# Reading the interface between a minibinder and Cmr5

The target is Cmr5, a CRISPR type III-B/RAMP module-associated protein from Thermoprotei: MEEKLLLYSVLECINQITSKCGSSTDIVKKVRSRARSIPSYSFTKGLVYSLVYIASRSSKDLVETGLKAQKCEEVINEIIMKKEVGNEEKSYAIYGAILLYIAKKLNIVNGNRFDDIIRDITKSPVAEIKMWSVLDWFKRFVEAYIRERE

The starting design is a 93-residue minibinder: SPVEKLNIKIYDDDTAETLQKKIRALKRVFKKEARKAMKKMDPGSPKYQELKQAIIGLDNMSKDLSPLSAQELLAKAKYLRFLLRRTMSQALN

Modelled complex:
Amino acid sequence: MEEKLLLYSVLECINQITSKCGSSTDIVKKVRSRARSIPSYSFTKGLVYSLVYIASRSSKDLVETGLKAQKCEEVINEIIMKKEVGNEEKSYAIYGAILLYIAKKLNIVNGNRFDDIIRDITKSPVAEIKMWSVLDWFKRFVEAYIRERE
Amino acid sequence: SPVEKLNIKIYDDDTAETLQKKIRALKRVFKKEARKAMKKMDPGSPKYQELKQAIIGLDNMSKDLSPLSAQELLAKAKYLRFLLRRTMSQALN
Repeated sequence: MEEKLLLYSVLECINQITSKCGSSTDIVKKVRSRARSIPSYSFTKGLVYSLVYIASRSSKDLVETGLKAQKCEEVINEIIMKKEVGNEEKSYAIYGAILLYIAKKLNIVNGNRFDDIIRDITKSPVAEIKMWSVLDWFKRFVEAYIRERE
Repeated sequence: SPVEKLNIKIYDDDTAETLQKKIRALKRVFKKEARKAMKKMDPGSPKYQELKQAIIGLDNMSKDLSPLSAQELLAKAKYLRFLLRRTMSQALN
């Protein structure tokens, strides 16, 4: 049911992060750091705060990549190919875009623009409740599949 | 009222253990009250579906709170209380 789709979508994205970013351990480490630290902002200050924070550290346009993608591979490829974007900014963009990709895949939000997503979440506390599990499971999977190097 | 049953008191000096219990109680009380309200609703209605989806969201959350500090648990408990009370209030209007 929806739980299976959540877990498979998270795993899909983890697999794409590790396979596409394998030549750059800096980006993978930074995405891991975002996934471990940012959920606390959502749990204490709200999901809108977290999404705005992510966009401020990257851009609305990069994060919106997640809303337009049909596969998580597309999100990651689109962002890593940006030549004028540093790894720090890319890591926030990948994390934020993955959250929005999964949110849309699970029908938690609708639309292709960042502003529409903020409106959806603001109107629907249920959307925020459902996204808490996405944040938590994504963090758990990142911790299990993306280990610190020896 | 269902919204008032969700007003579990959370104090700044609650221990981490107490906060974990209160977070679990918030989820448990919400699900109990939501299911009771849903029995009196049309299953096809948007309000019924909102409560159903909130229960599913709570059931999908990780149950492991042990990594969180007491300060993080305090903030999480207060925000969860706010979020669940708002969800219940909107559904019962």

The site is mostly helical. Target residues Thr122 to Arg140 present nonpolar Pro125, Ile129 and Trp132 among charged Glu128, Lys130, Asp136 and Arg140, with a neighboring patch at Phe43 to Gly46. The binder meets them with helix 3, helix 4 and the loop between.

Every structure and effect here is computed by a prediction model, and none is measured. Each mutant is built on and compared with the template, the best design so far. Mutations are always in the binder.

## The connecting loop and its flanking helices

With Met61Gln/Lys76Gln, the predicted affinity for the target rises sharply. In the loop, Gln61 rests on target Trp132 as methionine did, and its amide adds a hydrogen bond to the backbone of target Ile129. On helix 4, position 76 keeps target Phe43 but leaves Trp132. The added bond is a plausible reason for the gain, although neither mutation is tested alone. This mutant becomes the template.

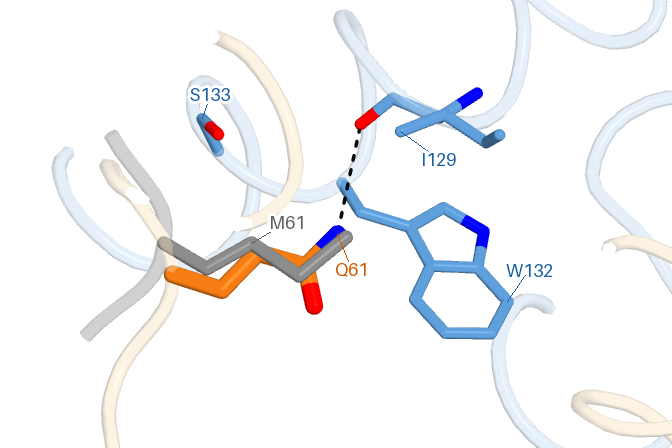
Met61Gln beside target Ile129, Trp132 and Ser133, with the old side chain gray, the new one orange and target residues blue. Here and below, any dashes link polar atoms that lie close in one sampled model; the discussion ignores those that don't recur across predictions.

Relative to the template, Gly57Tyr/Tyr79Phe makes the predicted interaction neither clearly stronger nor weaker. Tyr57 on helix 3 adds packing against target Lys130 and Ser133. Phe79 on helix 4 keeps the ring contacts but, lacking a hydroxyl, gives up the hydrogen bond to target Glu128. A gain and a loss may cancel, and the template stays.

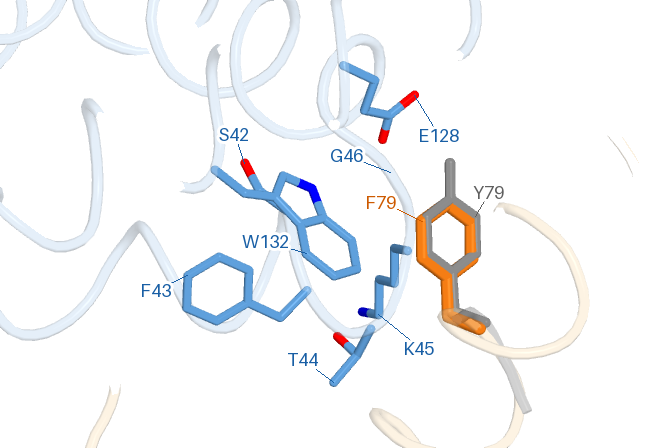
Tyr79Phe with target Phe43, Glu128 and Trp132.

After Leu68Tyr, the computed affinity is higher. Leucine at this loop position has no stable partner, whereas the longer tyrosine hydrogen-bonds to target Asp136. Nearby, binder Asp64 picks up a backbone hydrogen bond and a salt bridge with target Arg140, suggesting that tyrosine helps seat the loop. Tyr68 joins the template.

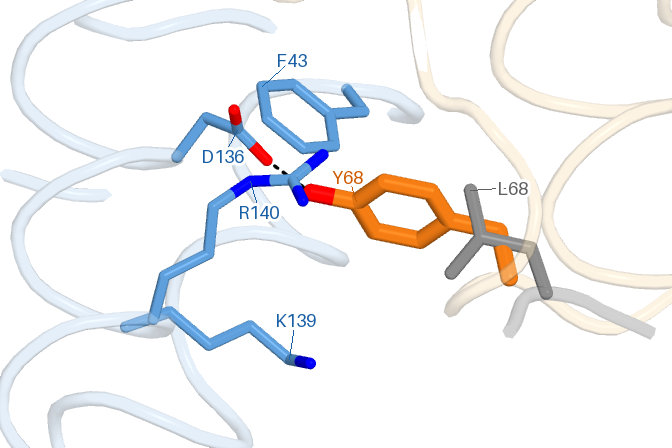
Leu68Tyr near target Asp136 and Arg140, with the old binder laid onto the new pose.

Under Gly57Pro/Gln61Gly, modelled affinity goes down steeply. Pro57 presses on target Ile129 and Lys130, which glycine only grazed, but Gly61 loses glutamine's hydrogen bonds and its contact with target Trp132. Proline may also strain helix 3, and glycine may loosen the loop.

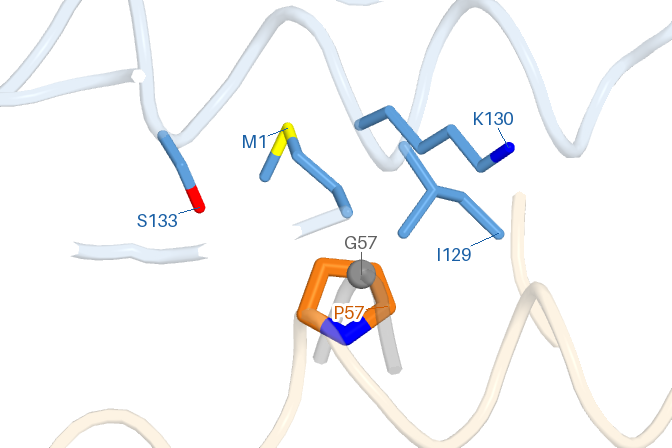
Gly57Pro beside target Ile129, Lys130 and Ser133.

## The helices facing target Pro125 to Trp132

For Glu50Arg/Tyr79Phe, binding is expected to decrease greatly relative to the template. Position 50 on helix 3 only brushes target Val126, before and after. Phe79 loses the hydrogen bond to target Glu128 and contact with Phe43 and Trp132, and binder Asp64 loses its salt bridge. Since Phe79 also appears in the earlier neutral pair, the missing hydroxyl cannot simply take the blame.

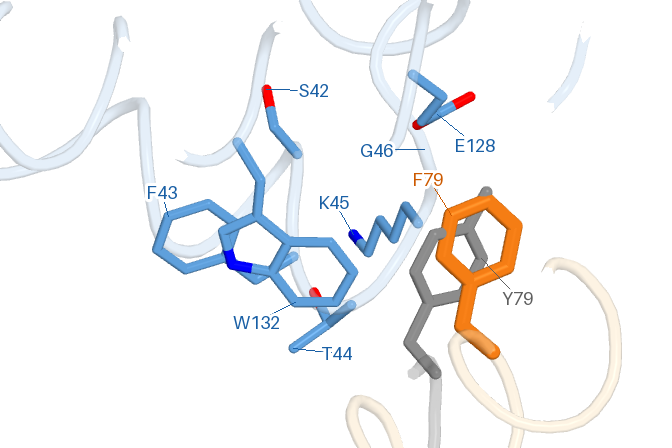
Tyr79Phe with target Phe43, Gly46, Glu128 and Trp132.

With Gln53Ile/Ala54Leu on helix 3, predicted affinity falls a long way. Ile53 still touches target Lys130 but cannot form glutamine's hydrogen bond, while Leu54 leans on target Val126 and Ile129, which alanine scarcely reached. The binder loop loses its bonds to target Ile129 and Arg140, so the added bulk may shift the binder.

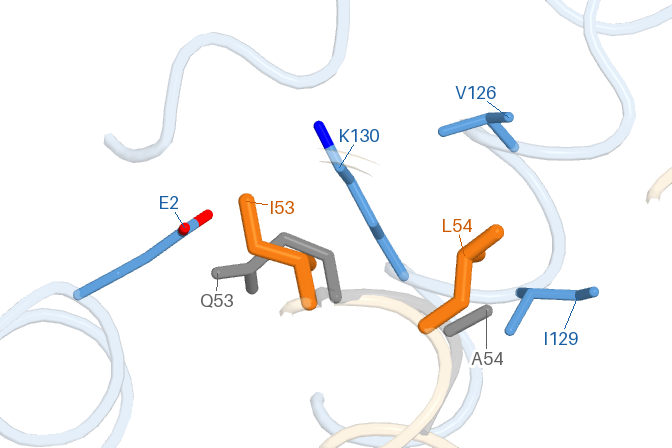
Gln53Ile/Ala54Leu near target Val126, Ile129 and Lys130, with the old binder laid onto the new pose.

Relative to the template, Gln61His/Leu83Tyr makes the modelled interaction much weaker. In the template, Gln61 bonds to the target backbone, and Leu83 on helix 4 lies against target Pro125, Glu128 and Ile129. Larger rings might fit poorly, but the mutant cannot be placed reliably, so its contacts offer no explanation.

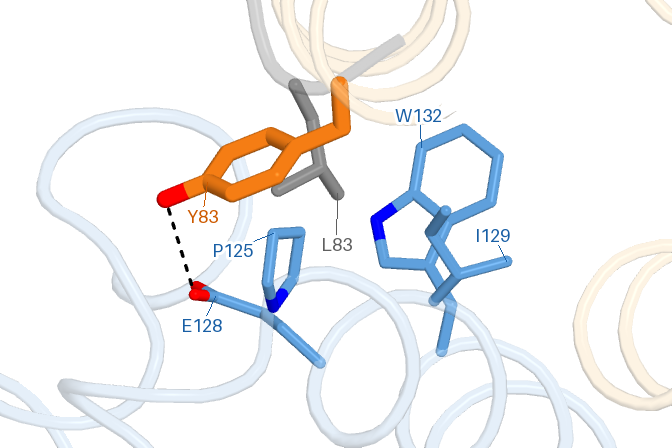
Leu83Tyr with target Pro125, Glu128, Ile129 and Trp132.

After Leu58Phe/Tyr68Phe, the predicted affinity is far lower. Phe58 on helix 3 keeps target Ile129 and also reaches Trp132. Phe68 trades the hydrogen bond to target Asp136 for contact with Phe43. Extra nonpolar contact may be a poor exchange for that polar anchor, or Phe58 may crowd the interface.

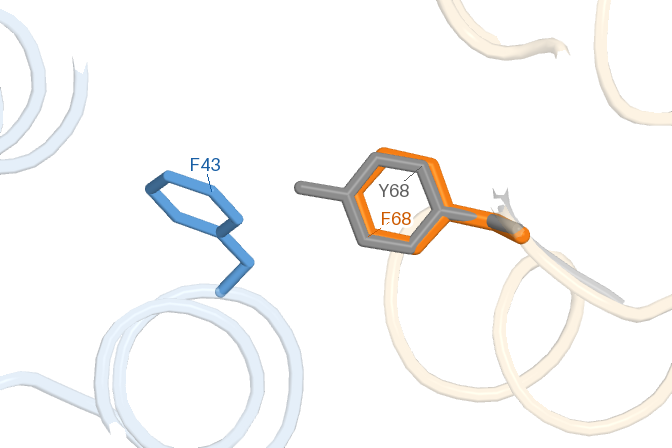
Tyr68Phe beside target Phe43, with the old binder laid onto the new pose.

Under Gln53Phe/Tyr79Trp, computed affinity goes down sharply. Phe53 stays against target Lys130 without the hydrogen bond. Trp79 still bonds to target Glu128 but leaves Phe43. The binder loop again loses its bonds to target Ile129 and Arg140, which suggests that the larger rings disturb more than their own neighbors.

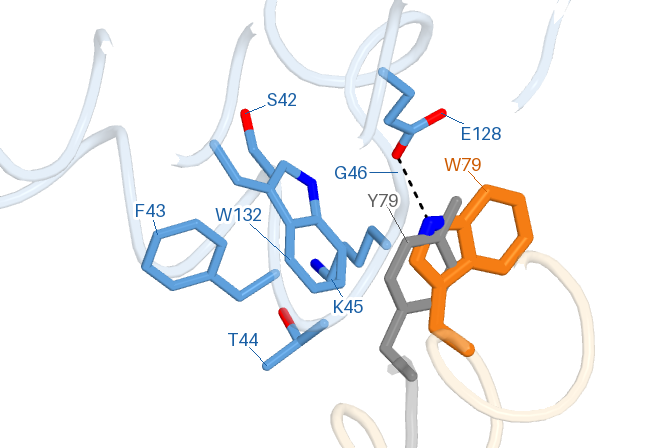
Tyr79Trp with target Phe43, Gly46, Glu128 and Trp132.

## The rim, from target Thr122 to Arg140

For Glu50Asn/Arg86Glu, binding is expected to decrease. Asn50 makes fuller contact with target Val126. On helix 4, Glu86 keeps target Pro125 but loses arginine's hydrogen bond to the backbone of Thr122. Glutamate cannot donate to a backbone carbonyl, a likely contribution to the loss.

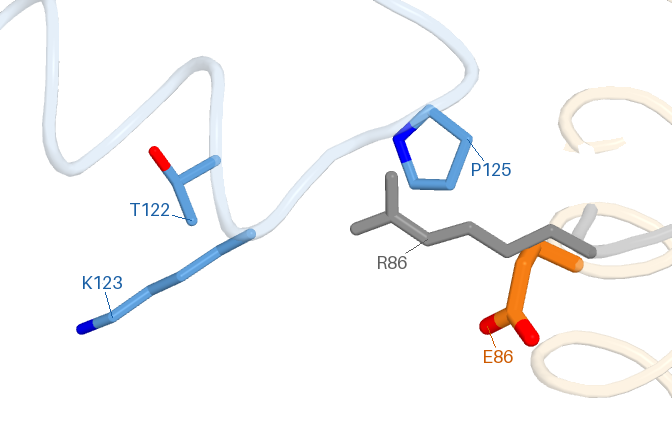
Arg86Glu near target Thr122, Lys123 and Pro125.

With Asp64Trp, predicted affinity falls. Aspartate holds target Arg140 through a salt bridge and a backbone hydrogen bond, whereas tryptophan only skims it. This single mutation suggests that a small polar side chain suits the loop here better than a bulky ring.

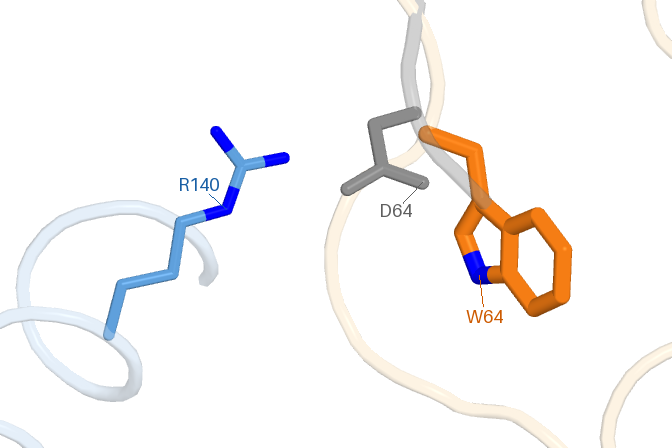
Asp64Trp beside target Arg140.

Relative to the template, Asp64Asn/Leu80Ile makes the computed interaction much weaker. Neutral Asn64 keeps the backbone bond to target Arg140 but loses the salt bridge. Ile80 on helix 4 still meets target Trp132, while binder Gln76 and Leu84 lose target Trp132 and Ile129, respectively. Isoleucine branches close to the backbone and may unsettle the helix, so charge need not be the whole cause.

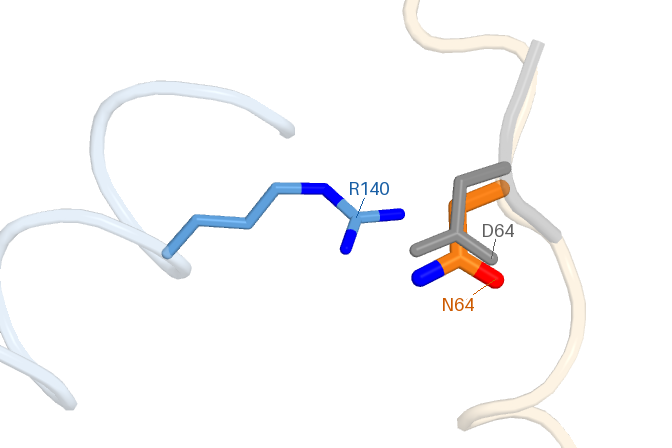
Asp64Asn beside target Arg140.

After Ala75His/Gln90Met on helix 4, the predicted affinity is about the same. His75 hydrogen-bonds to target Thr44, which alanine hardly touched, and Met90 lies on target Pro125 as glutamine did. Binder Leu84, Arg86 and Thr87 lose packing, perhaps offsetting the new bond. Neither mutation is carried forward.

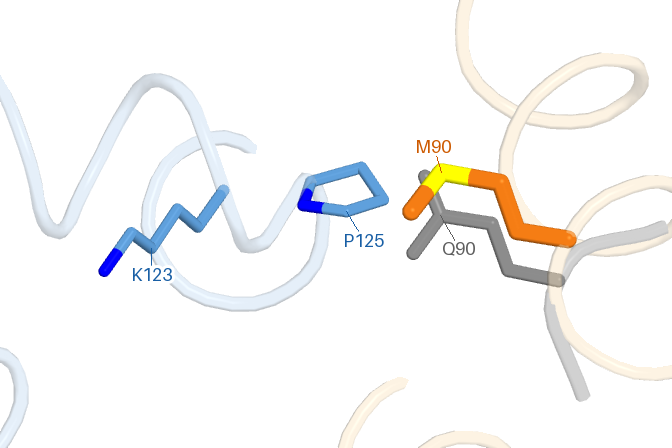
Gln90Met near target Lys123 and Pro125.

Under Gln53Trp/Leu80Ile, modelled affinity goes down greatly. Trp53 touches target Met1 and Lys130 but loses the hydrogen bond to the lysine, while Ile80 stays on target Trp132. As in the other pairs that replace Gln53, the loop's bonds to target Ile129 and Arg140 disappear. The pattern implicates position 53 without isolating it.

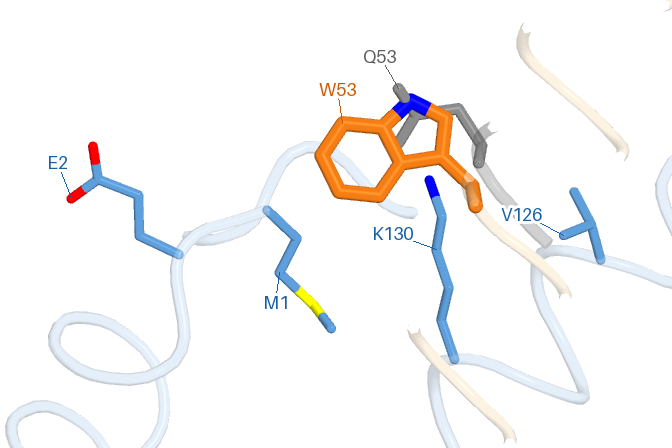
Gln53Trp with target Met1, Glu2, Val126 and Lys130.

## Around target Trp132, Asp136 and Trp137

For Ala54Leu/Tyr68Ile, binding is expected to decrease steeply. Leu54 spreads over target Pro125, Val126 and Ile129. Ile68, shorter and nonpolar, loses the bond to target Asp136 and finds no lasting partner, and binder Asp64 loses its bonds to target Arg140. Again, added packing on helix 3 seems not to repay lost loop contacts.

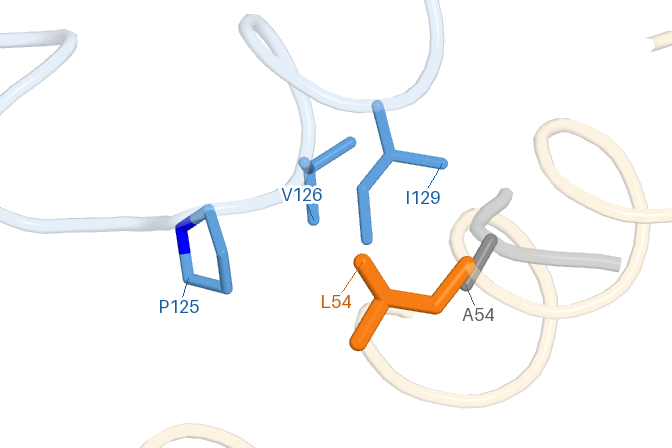
Ala54Leu with target Pro125, Val126 and Ile129.

With Ser62Lys in the loop, predicted affinity falls. Lysine lies along target Trp137 and Arg140, which serine only grazed, but binder Asp64 loses its salt bridge. A positive charge next to the target arginine is probably unfavorable.

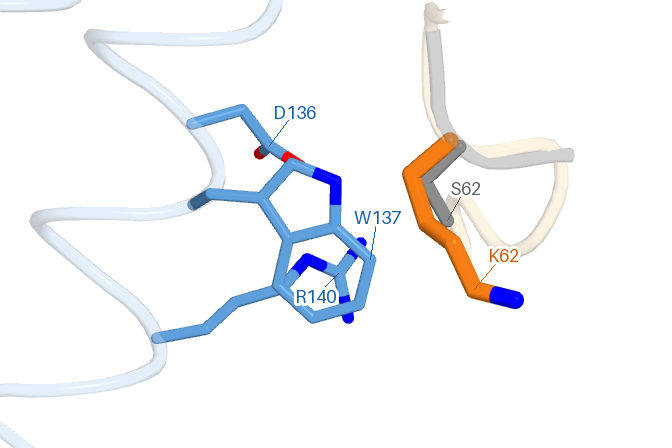
Ser62Lys near target Asp136, Trp137 and Arg140.

Relative to the template, Asn60Met/Ser62Pro makes the predicted interaction stronger. At the end of helix 3, Met60 reaches target Glu2, Glu3 and Lys130, and its backbone hydrogen bond moves from target Ser133 to Trp137. Pro62 fits against target Asp136, Trp137 and Arg140 without adding charge, and may stiffen the loop. Either could supply the gain. Binder Asp64 loses its salt bridge here too, so that bridge appears dispensable in this setting. Both mutations enter the template.

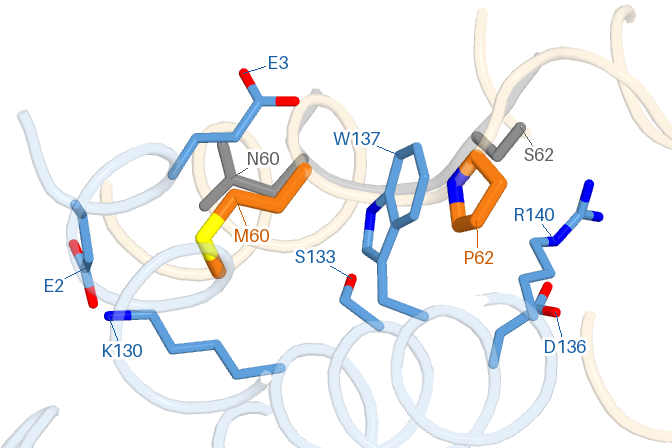
Asn60Met/Ser62Pro with target Glu2, Glu3, Lys130, Asp136, Trp137 and Arg140.

After Gln76Leu, the computed affinity is lower. Both side chains contact target Phe43 and Trp132, so the local contacts do not explain the result. Further along helix 4, Tyr79 loses target Lys45 and Thr87 loses target Pro125 and Ile129, which may reflect a small shift of the helix. Gln76 stays.

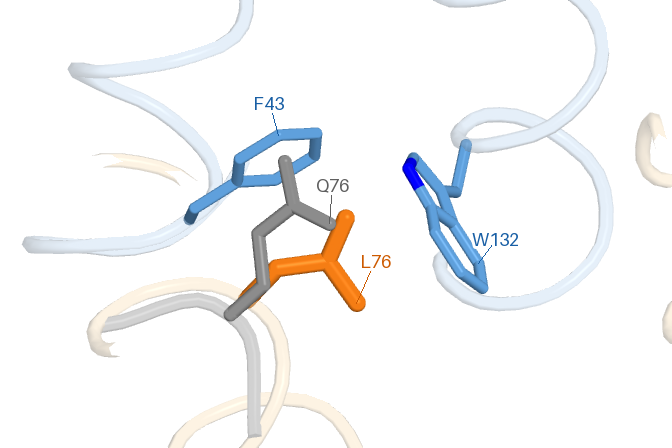
Gln76Leu beside target Phe43 and Trp132.

## The whole interface

The best design carries Asn60Met/Met61Gln/Ser62Pro/Leu68Tyr/Lys76Gln. It is predicted to bind far better than the start, with a confidently modelled interface.

Its sequence is: SPVEKLNIKIYDDDTAETLQKKIRALKRVFKKEARKAMKKMDPGSPKYQELKQAIIGLDMQPKDLSPYSAQELLAQAKYLRFLLRRTMSQALN

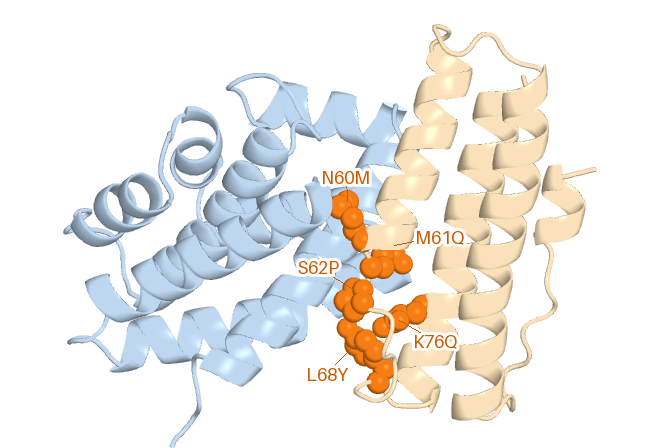
The final complex, with the target pale blue, the binder pale orange and side chains that differ from the start as orange spheres.

Against Cmr5, the predictions favor a helix that covers the nonpolar surface and a loop held by hydrogen bonds. On helix 4, Tyr79, Leu80, Leu83, Leu84 and Thr87 together cover target Phe43, Pro125, Ile129 and Trp132. Donors at binder positions 79 and 86 reach target Glu128 and the Thr122 backbone, and glutamine is preferred to leucine at binder position 76.

In the loop, they favor Tyr68 for its bond to target Asp136, the only gain traced to a single mutation, and a small polar residue at 64 beside target Arg140. Paired mutants support binder Gln61 against the target backbone, Gln53 against target Lys130, and uncharged packing from binder Met60 and Pro62.

The predictions disfavor lysine at binder position 62 and tryptophan at 64. Less certainly, since the mutations come in pairs, they disfavor nonpolar replacements at 53 and 68, extra bulk at 54, 58 and 83, proline at 57, isoleucine at 80 and an acid at 86. Added packing generally fares poorly when it comes at the cost of the loop's hydrogen bonds.